The target is an HTH domain-containing protein from Anaerostipes.

Target sequence: MKRRSTEIMQAILRSKENDISAKQFMSRYDISRRTLKNDINEINDFLKTISMEEILITEDGSFKFGGGCLTEKQ

Starting antibody Fv, with each chain numbered sequentially: VH: QVQLVQSGAEVKKPGSSVKVSCKASGGTFSKAAISWVRQAPGQGLEWMGRIVPEDGTTNYAQKFQGRVTITADKSTSTAYMELSSLRSEDTAVYYCARDLGYGKNGYQILAYWGQGTLVTVSS VL: DIQMTQSPSSVSASVGDRVTITCRASQGDDYLVAWYQQTPGKAPKLLIYAGFLLHSGVPSRFSGSGSGTDFTLTISSLQPEDFATYYCQQTSRTSATFGPGTKVDIK

In silico complex, binder last:
């Protein structure tokens, strides 16, 4: 997984609600929303391999975990 | 839940080969990678390679390329590591370990370990 | 293959001490870091993966941090069962490399 994707994943997983937004990452790394979406897809591929919930970008540009807790299926 | 049971200790002569088995129970054998890690007496951990049993994909550390062969038998849920052209410096405990993740897309995060197999190479 | 270093190589500590172990990778691309504990005569035990995620059953006194090439493992209050050797591991989808280990001994 790319270094940028790893850093984004770690920031999201450590954050409290509302601390981090898509705009912050786009500005910090000087990347487009499309590039950020691709990074989130790479992160979700990793999270799937370890049975964790995927990360979703909300309409207001914040982050949440998807529909179920994948860790309970282990 | 996940358990890995390895074959017993072996004593080998230089120039011979050794084949260590690792039988898995619990969880899904075919999808999780199985890695082999060795530890010489008083030394650190050394990753040797891995297999994904589902499709037989293998990756070997450069140091062992050409001497190590890792295989798996899905019908018995057993992985094997064979090391050829043994030398005295190959004396070590050999561990198998199962990846936390699934398939060839998983990173080598070694969550479950066998008990280890001592292989002694002496003349 | 990626090279890993660890610092210190050993530390003498007392129960209740805060212990910090560092790990450095030769390259920072396309990898994740895990931390393992090993007591003498036993197999290694996974503590932390993806730099900071606690594996199931690992006490919260263990924490991981870092990114890029520099990573740390911290034990906030050392317990008697924590006297062991600690290894970091760089991993990718096709390879893995362990650090040389850090031995934590009773003072």
């Amino acid at each position: 997984m790319k270094r940028r994707s790893t850093e984004i994943m770690q920031a999201i997983l450590r954050s409290k609600e509302n601390d981090i937004s898509a705009k912050q990452f786009m500005s910090r790394y000087d990347i487009s929303r499309r590039t950020l979406k691709n990074d989130i897809n790479e992160i979700n591929d990793f999270l799937k391999t370890i049975s964790m919930e995927e990360i979703l970008i909300t309409e207001d540009g914040s982050f949440k975990f998807g529909g179920g807790c994948l860790t309970e299926k282990q | 839940q996940v358990q890995l049971v390895q074959s017993g200790a072996e004593v080998k002569k230089p120039g011979s080969s050794v084949k260590v088995s690792c039988k898995a129970s619990g969880g899904t054998f075919s999808k999780a990678a199985i890695s082999w890690v060795r530890q010489a007496p008083g030394q650190g951990l050394e990753w040797m390679g891995r297999i994904v049993p589902e499709d037989g994909t293998t990756n070997y550390a450069q140091k062992f390329q050409g001497r190590v062969t890792i295989t798996a038998d899905k019908s018995t849920s057993t992985a094997y590591m064979e090391l050829s052209s043994l030398r005295s410096e190959d004396t070590a405990v050999y561990y198998c370990a199962r990846d936390l993740g699934y398939g060839k897309n998983g990173y080598q995060i070694l969550a479950y370990w066998g008990q280890g197999t001592l292989v002694t190479v002496s003349s | 293959d990626i090279q890993m270093t660890q610092s210190p190589s050993s530390v003498s500590a007392s129960v209740g001490d805060r212990v910090t172990i560092t790990c450095r990778a030769s390259q920072g691309d396309d990898y994740l870091v895990a931390w393992y504990q090993q007591t003498p005569g036993k197999a290694p035990k996974l503590l932390i993966y993806a730099g900071f995620l606690l594996h199931s059953g690992v006490p919260s006194r263990f924490s991981g941090s870092g990114s890029g090439t520099d990573f740390t493992l911290t034990i906030s209050s050392l317990q008697p069962e924590d006297f062991a050797t600690y290894y970091c591991q760089q991993t990718s989808r096709t390879s893995a490399t362990f650090g040389p280990g850090t031995k934590v001994d009773i003072k």

All structures and binding effects here are computed estimates that only experiments could confirm.

## Candidate 1: light Y31E

Light Y31, in CDR-L1, grazes the target's M1 and T6. Is Y31E predicted to strengthen or weaken the complex?

Result: Weaken it, so the starting design remains the incumbent, the best so far. No reliable pose emerges. The aromatic ring may support this edge of the interface in a way glutamate cannot.

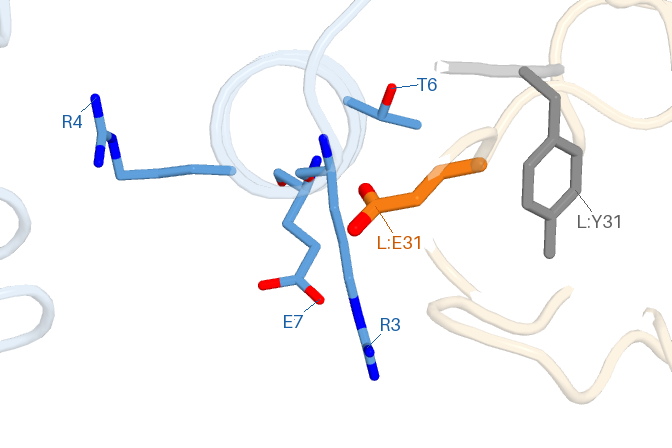
Light Y31E overlaid on the earlier pose near target R3, R4, T6 and E7, with the old side chain gray, the new one orange and target residues blue. Dashes in these pictures mark polar contacts in a single prediction; the discussion ignores those that don't recur across predictions.

## Candidate 2: heavy Y107L

Heavy Y107, in CDR-H3, packs against the target's M1 and F46 and hydrogen-bonds to the M1 backbone. Which is expected to bind more tightly, Y107L or the incumbent?

Result: The incumbent. The variant's placement is uncertain. Leucine is hydrophobic but lacks tyrosine's broad ring and hydroxyl, and either loss could matter.

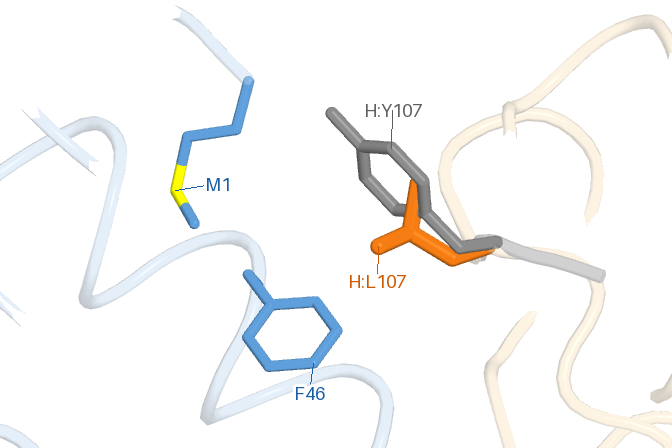
Heavy Y107L overlaid on the earlier pose, with target M1 and F46.

## Candidate 3: light R93I

Light R93, in CDR-L3, brushes the target's D45. Which way, if any, does R93I move predicted binding?

Result: Downward, with no dependable pose. Arginine's long reach and positively charged guanidinium tip may suit the acidic D45, and isoleucine offers neither.

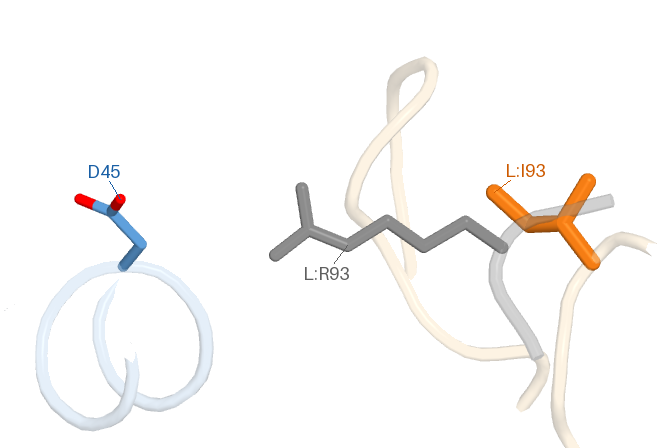
Light R93I overlaid on the earlier pose, with target D45.

## Candidate 4: light Y31D

Y31D puts aspartate in place of the light-chain tyrosine that skims target M1 and T6. Does the modelled grip loosen or tighten?

Result: It loosens, and the pose is unresolved. Both acidic replacements fare worse, which suggests that the ring is useful or that negative charge is unwelcome here.

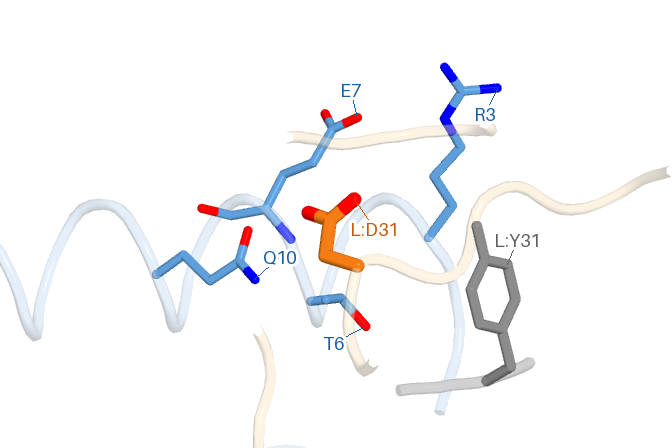
Light Y31D overlaid on the earlier pose, with target R3, T6, E7 and Q10.

## Candidate 5: heavy I109W

Heavy I109, in CDR-H3, rests against the target's F46. Would I109W make a better predicted binder?

Result: Probably not; it looks worse and has no trustworthy pose. Other binder residues already surround F46, so tryptophan may be too bulky for the space.

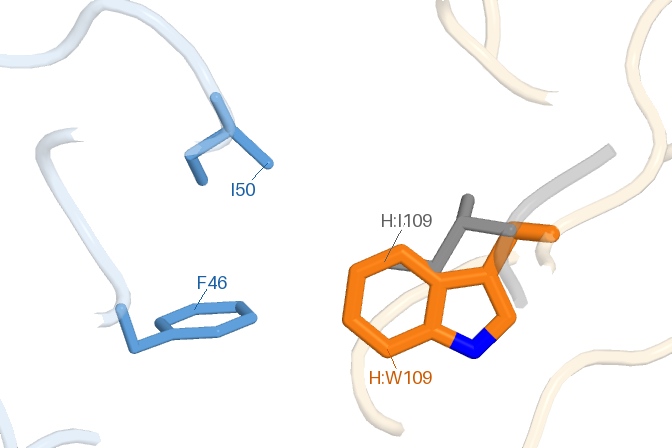
Heavy I109W with target F46 and I50.

## Candidate 6: heavy Y102E

The backbone of heavy Y102, in CDR-H3, hydrogen-bonds to the backbone of target T49. Is Y102E computed to strengthen or weaken the complex?

Result: Strengthen it, and this becomes the incumbent. E102 keeps the same bond, which needs no particular side chain. Glutamate may suit an exposed position better than tyrosine, but no new contact explains the gain.

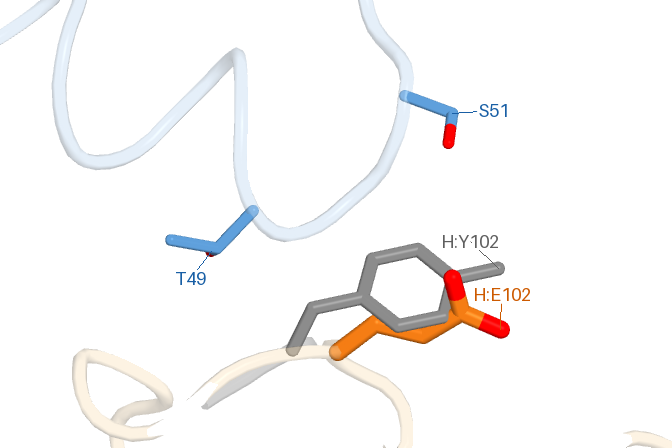
Heavy Y102E with target T49 and S51.

## Candidate 7: light Y49N

Light Y49, a framework residue just before CDR-L2, makes slight contact with the target's I50. Which should bind more tightly in the predictions, Y49N or the incumbent?

Result: The incumbent, by a wide margin. The variant cannot be placed with confidence. Small, polar asparagine is probably a poor neighbour for I50, and the ring may also brace nearby binder loops.

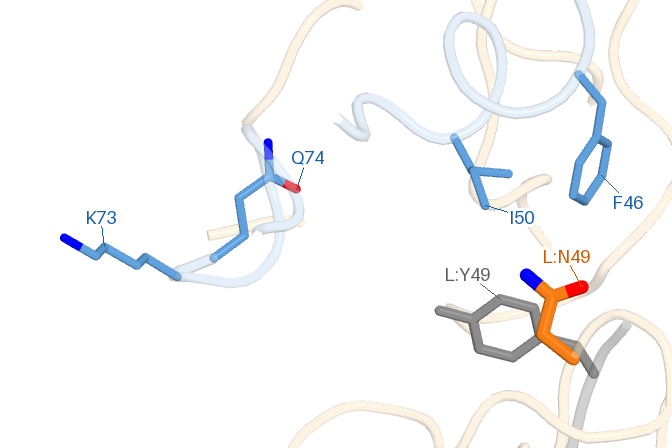
Light Y49N with target F46, I50, K73 and Q74.

## Candidate 8: light F52Y

Light F52, in CDR-L2, lies against Q10, L13 and R14 on a target helix. In what direction, if any, does F52Y shift expected binding?

Result: Downward, and the pose becomes uncertain. Tyrosine adds only a hydroxyl, which may crowd the helix or end up buried without a hydrogen-bond partner.

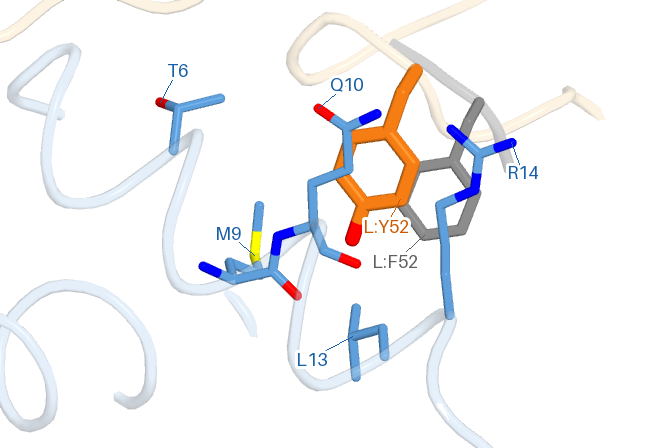
Light F52Y with target T6, M9, Q10, L13 and R14.

## Candidate 9: heavy G101N

Heavy G101, in CDR-H3, just reaches the target's T49 and I50. Does G101N loosen or tighten the predicted hold?

Result: It loosens it greatly, leaving no reliable pose. Glycine may let the loop approach closely, or bend in a way that other residues resist.

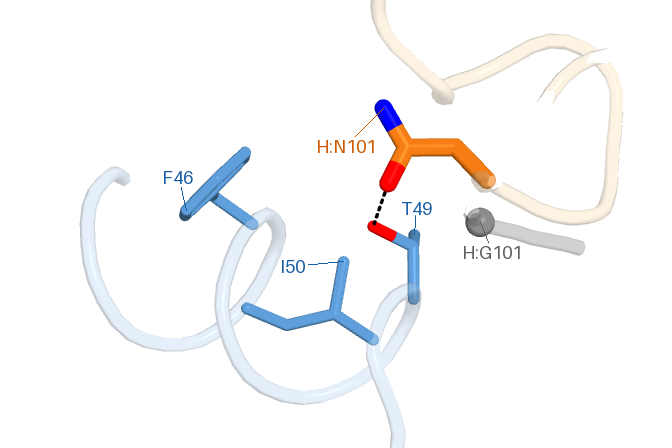
Heavy G101N with target F46, T49 and I50.

## Candidate 10: light G28V

Light G28, in CDR-L1, has no lasting contact with the target. Would G28V improve predicted binding?

Result: Probably not; it looks about the same, and the incumbent stays. V28 also stays clear of the target. Light Y31 gains packing against target K2 and T6, with no evident net benefit.

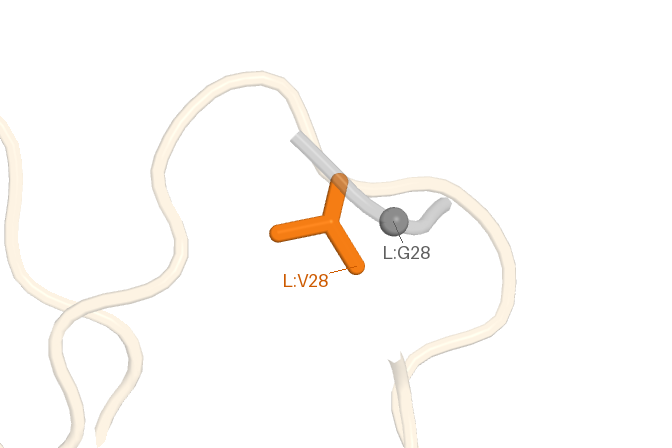
Light G28V, with the old binder overlaid on the new pose and no target residue close enough to show.

## Candidate 11: light R93F

R93F puts an aromatic ring where the light-chain arginine lightly touches target D45. Is the modelled complex stronger or weaker?

Result: Much weaker, with no convincing pose. Like isoleucine, phenylalanine has no polar group to offer D45, so hydrophobic bulk seems a poor substitute for arginine.

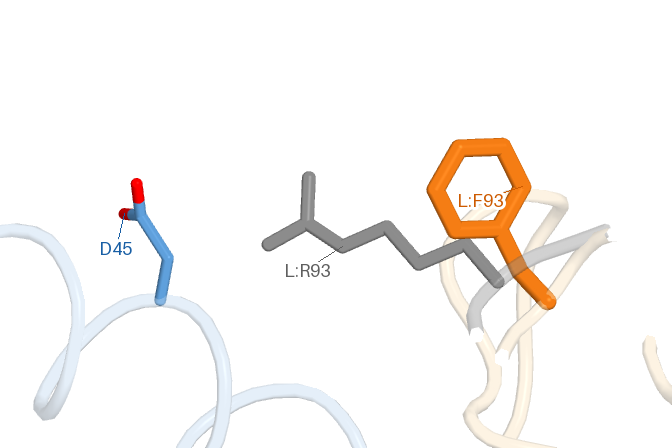
Light R93F with target D45.

## Candidate 12: light G51R

Light G51, in CDR-L2, grazes the target's Q10. Between G51R and the incumbent, which is the tighter predicted binder?

Result: The incumbent, by far. The variant's position on the target is unclear. This glycine sits between light A50 and F52, which both contact Q10, and arginine could push them away from the helix.

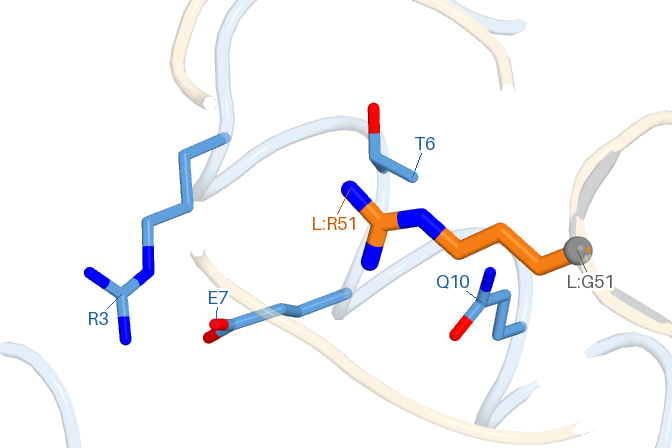
Light G51R overlaid on the earlier pose, with target R3, T6, E7 and Q10.

## Candidate 13: heavy G101L

G101L places leucine at the heavy-chain glycine that skims target T49 and I50. Which way, if any, does computed binding move?

Result: Sharply downward, without a dependable pose. Polar asparagine and hydrophobic leucine both do badly, pointing to limited room or backbone geometry more than polarity.

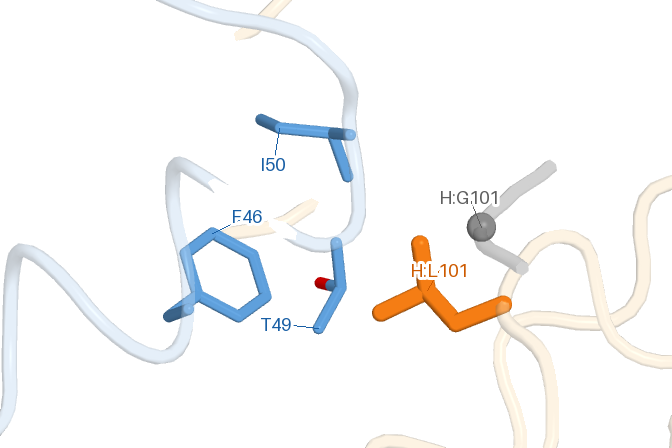
Heavy G101L with target F46, T49 and I50.

## Candidate 14: heavy G106S

Heavy G106, in CDR-H3, brushes the target's T49. Is G106S expected to loosen or tighten the grip?

Result: Tighten it, so G106S joins Y102E in the incumbent. S106 still only brushes T49, so the contacts do not account for the gain. Serine might steady the loop by limiting its flexibility.

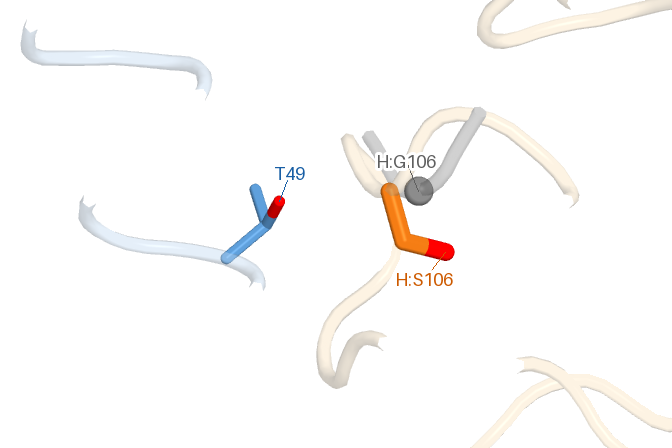
Heavy G106S with target T49.

## Candidate 15: light D30V

Light D30, in CDR-L1, hydrogen-bonds to the backbone of target M1. Would D30V make the binder better in the predictions?

Result: Probably not; it looks worse. V30 makes no persistent target contact, and light Y31 loses a backbone hydrogen bond with M1, although heavy L100 gains packing on target I50. Aspartate likely helps hold this loop against the target's N-terminus.

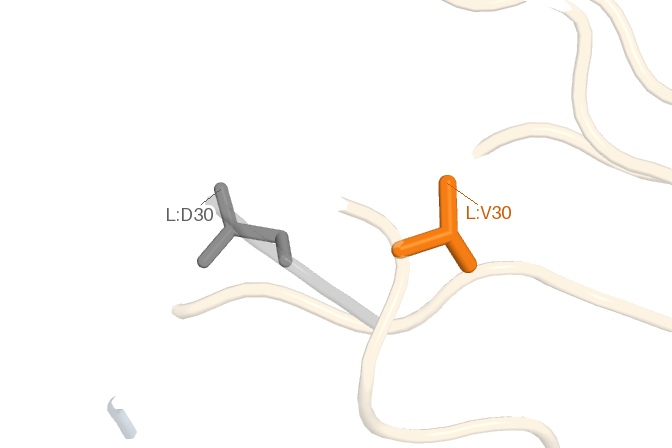
Light D30V, with the old binder overlaid on the new pose and no target residue near enough to draw.

## Candidate 16: heavy Q108N

Heavy Q108, in CDR-H3, has no consistent contact with the target. Does Q108N strengthen or weaken the predicted complex?

Result: It strengthens it, and the mutation is carried forward. N108 does not engage the target either, but contacts shift elsewhere. Heavy L100 gains packing on target I50, while light D29 now packs against K2 and hydrogen-bonds to the R3 backbone. Light D30 gives up its side-chain bond to the M1 backbone, and light Y31 its packing on R3. The shorter amide may act indirectly, by changing how the loops settle.

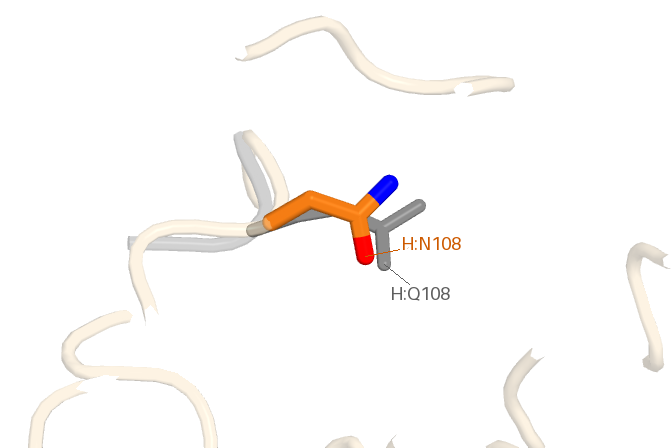
Heavy Q108N, with no target residue close enough to show.

## Candidate 17: heavy T57E

Heavy T57, in CDR-H2, makes no steady contact with the target. Which is modelled to bind more tightly, T57E or the incumbent?

Result: The incumbent, by a large margin. E57 also stays off the target, yet light D29 loses its contacts with target K2 and R3, and light D30 loses a backbone-to-backbone bond with M1. Those losses fit the decline, but how this mutation causes them is unclear.

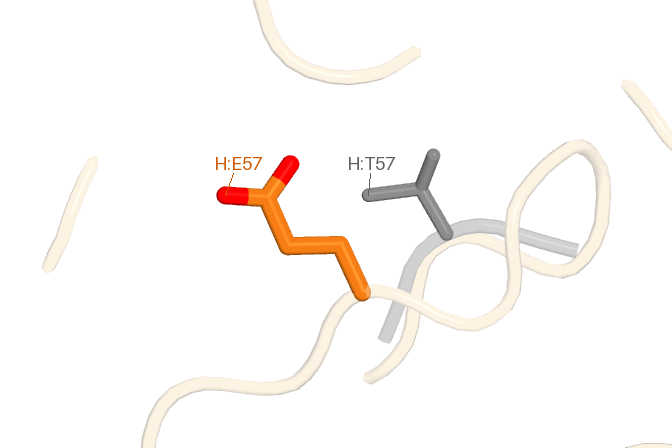
Heavy T57E, with no target residue near enough to draw.

## Candidate 18: light R93K

R93K keeps the positive charge at the light-chain position that grazes target D45. In what direction, if any, does predicted binding go?

Result: Downward. K93 has no lasting target contact, and light D29 lets go of target K2 and R3. Charge alone appears insufficient, so arginine's reach or hydrogen-bonding geometry probably matters.

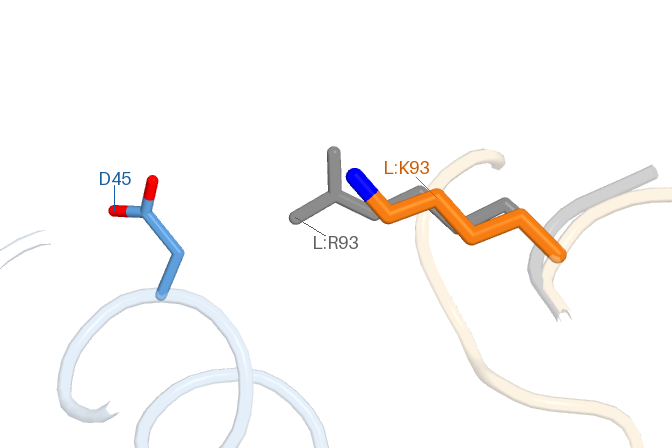
Light R93K with target D45.

## What the predictions favor

The best design carries heavy Y102E/G106S/Q108N, all in CDR-H3. It is predicted to bind far better than the start, and its modelled interface is moderately confident.

Final sequence: VH: QVQLVQSGAEVKKPGSSVKVSCKASGGTFSKAAISWVRQAPGQGLEWMGRIVPEDGTTNYAQKFQGRVTITADKSTSTAYMELSSLRSEDTAVYYCARDLGEGKNSYNILAYWGQGTLVTVSS VL: DIQMTQSPSSVSASVGDRVTITCRASQGDDYLVAWYQQTPGKAPKLLIYAGFLLHSGVPSRFSGSGSGTDFTLTISSLQPEDFATYYCQQTSRTSATFGPGTKVDIK

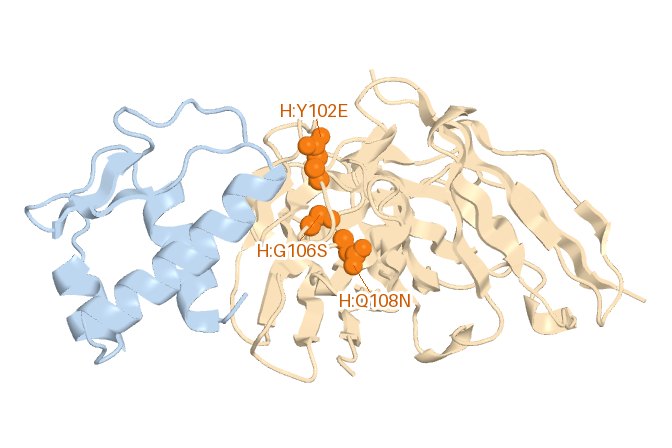
The whole final complex, with the target pale blue, the binder pale orange and side chains that differ from the start as orange spheres.

The predictions favor hydrophobic cover for the target's M1, F46 and I50. Heavy Y107 and light L32 pack on M1 and F46, heavy I109 and light A50 on F46, and heavy L100 on I50. Fit appears to matter, with tyrosine preferred to leucine at heavy 107 and isoleucine to tryptophan at heavy 109.

Along the target's first helix, light F52 covers Q10, L13 and R14, and does better without an added hydroxyl. The backbones of light A50 and G64 hydrogen-bond to Q10 and R14, and light S67 bonds to E7. At the N-terminus, light D29 engages K2 and R3, while light D30 and Y31 bond to M1 through their backbones. Aspartate is favored over valine at light 30.

Light contact does not make a position free to change. The predictions favor keeping glycine at heavy 101 and light 51, tyrosine at light 31 and 49, and arginine at light 93. They also argue against glutamate at heavy 57, although it makes no steady target contact.

The predicted gains come from polar residues at the margins of the interface: glutamate at heavy 102, which preserves the backbone bond to target T49, serine at heavy 106 and asparagine at heavy 108. None adds a direct contact of its own, so this target seems to favor keeping the packed core and tuning the loop around it.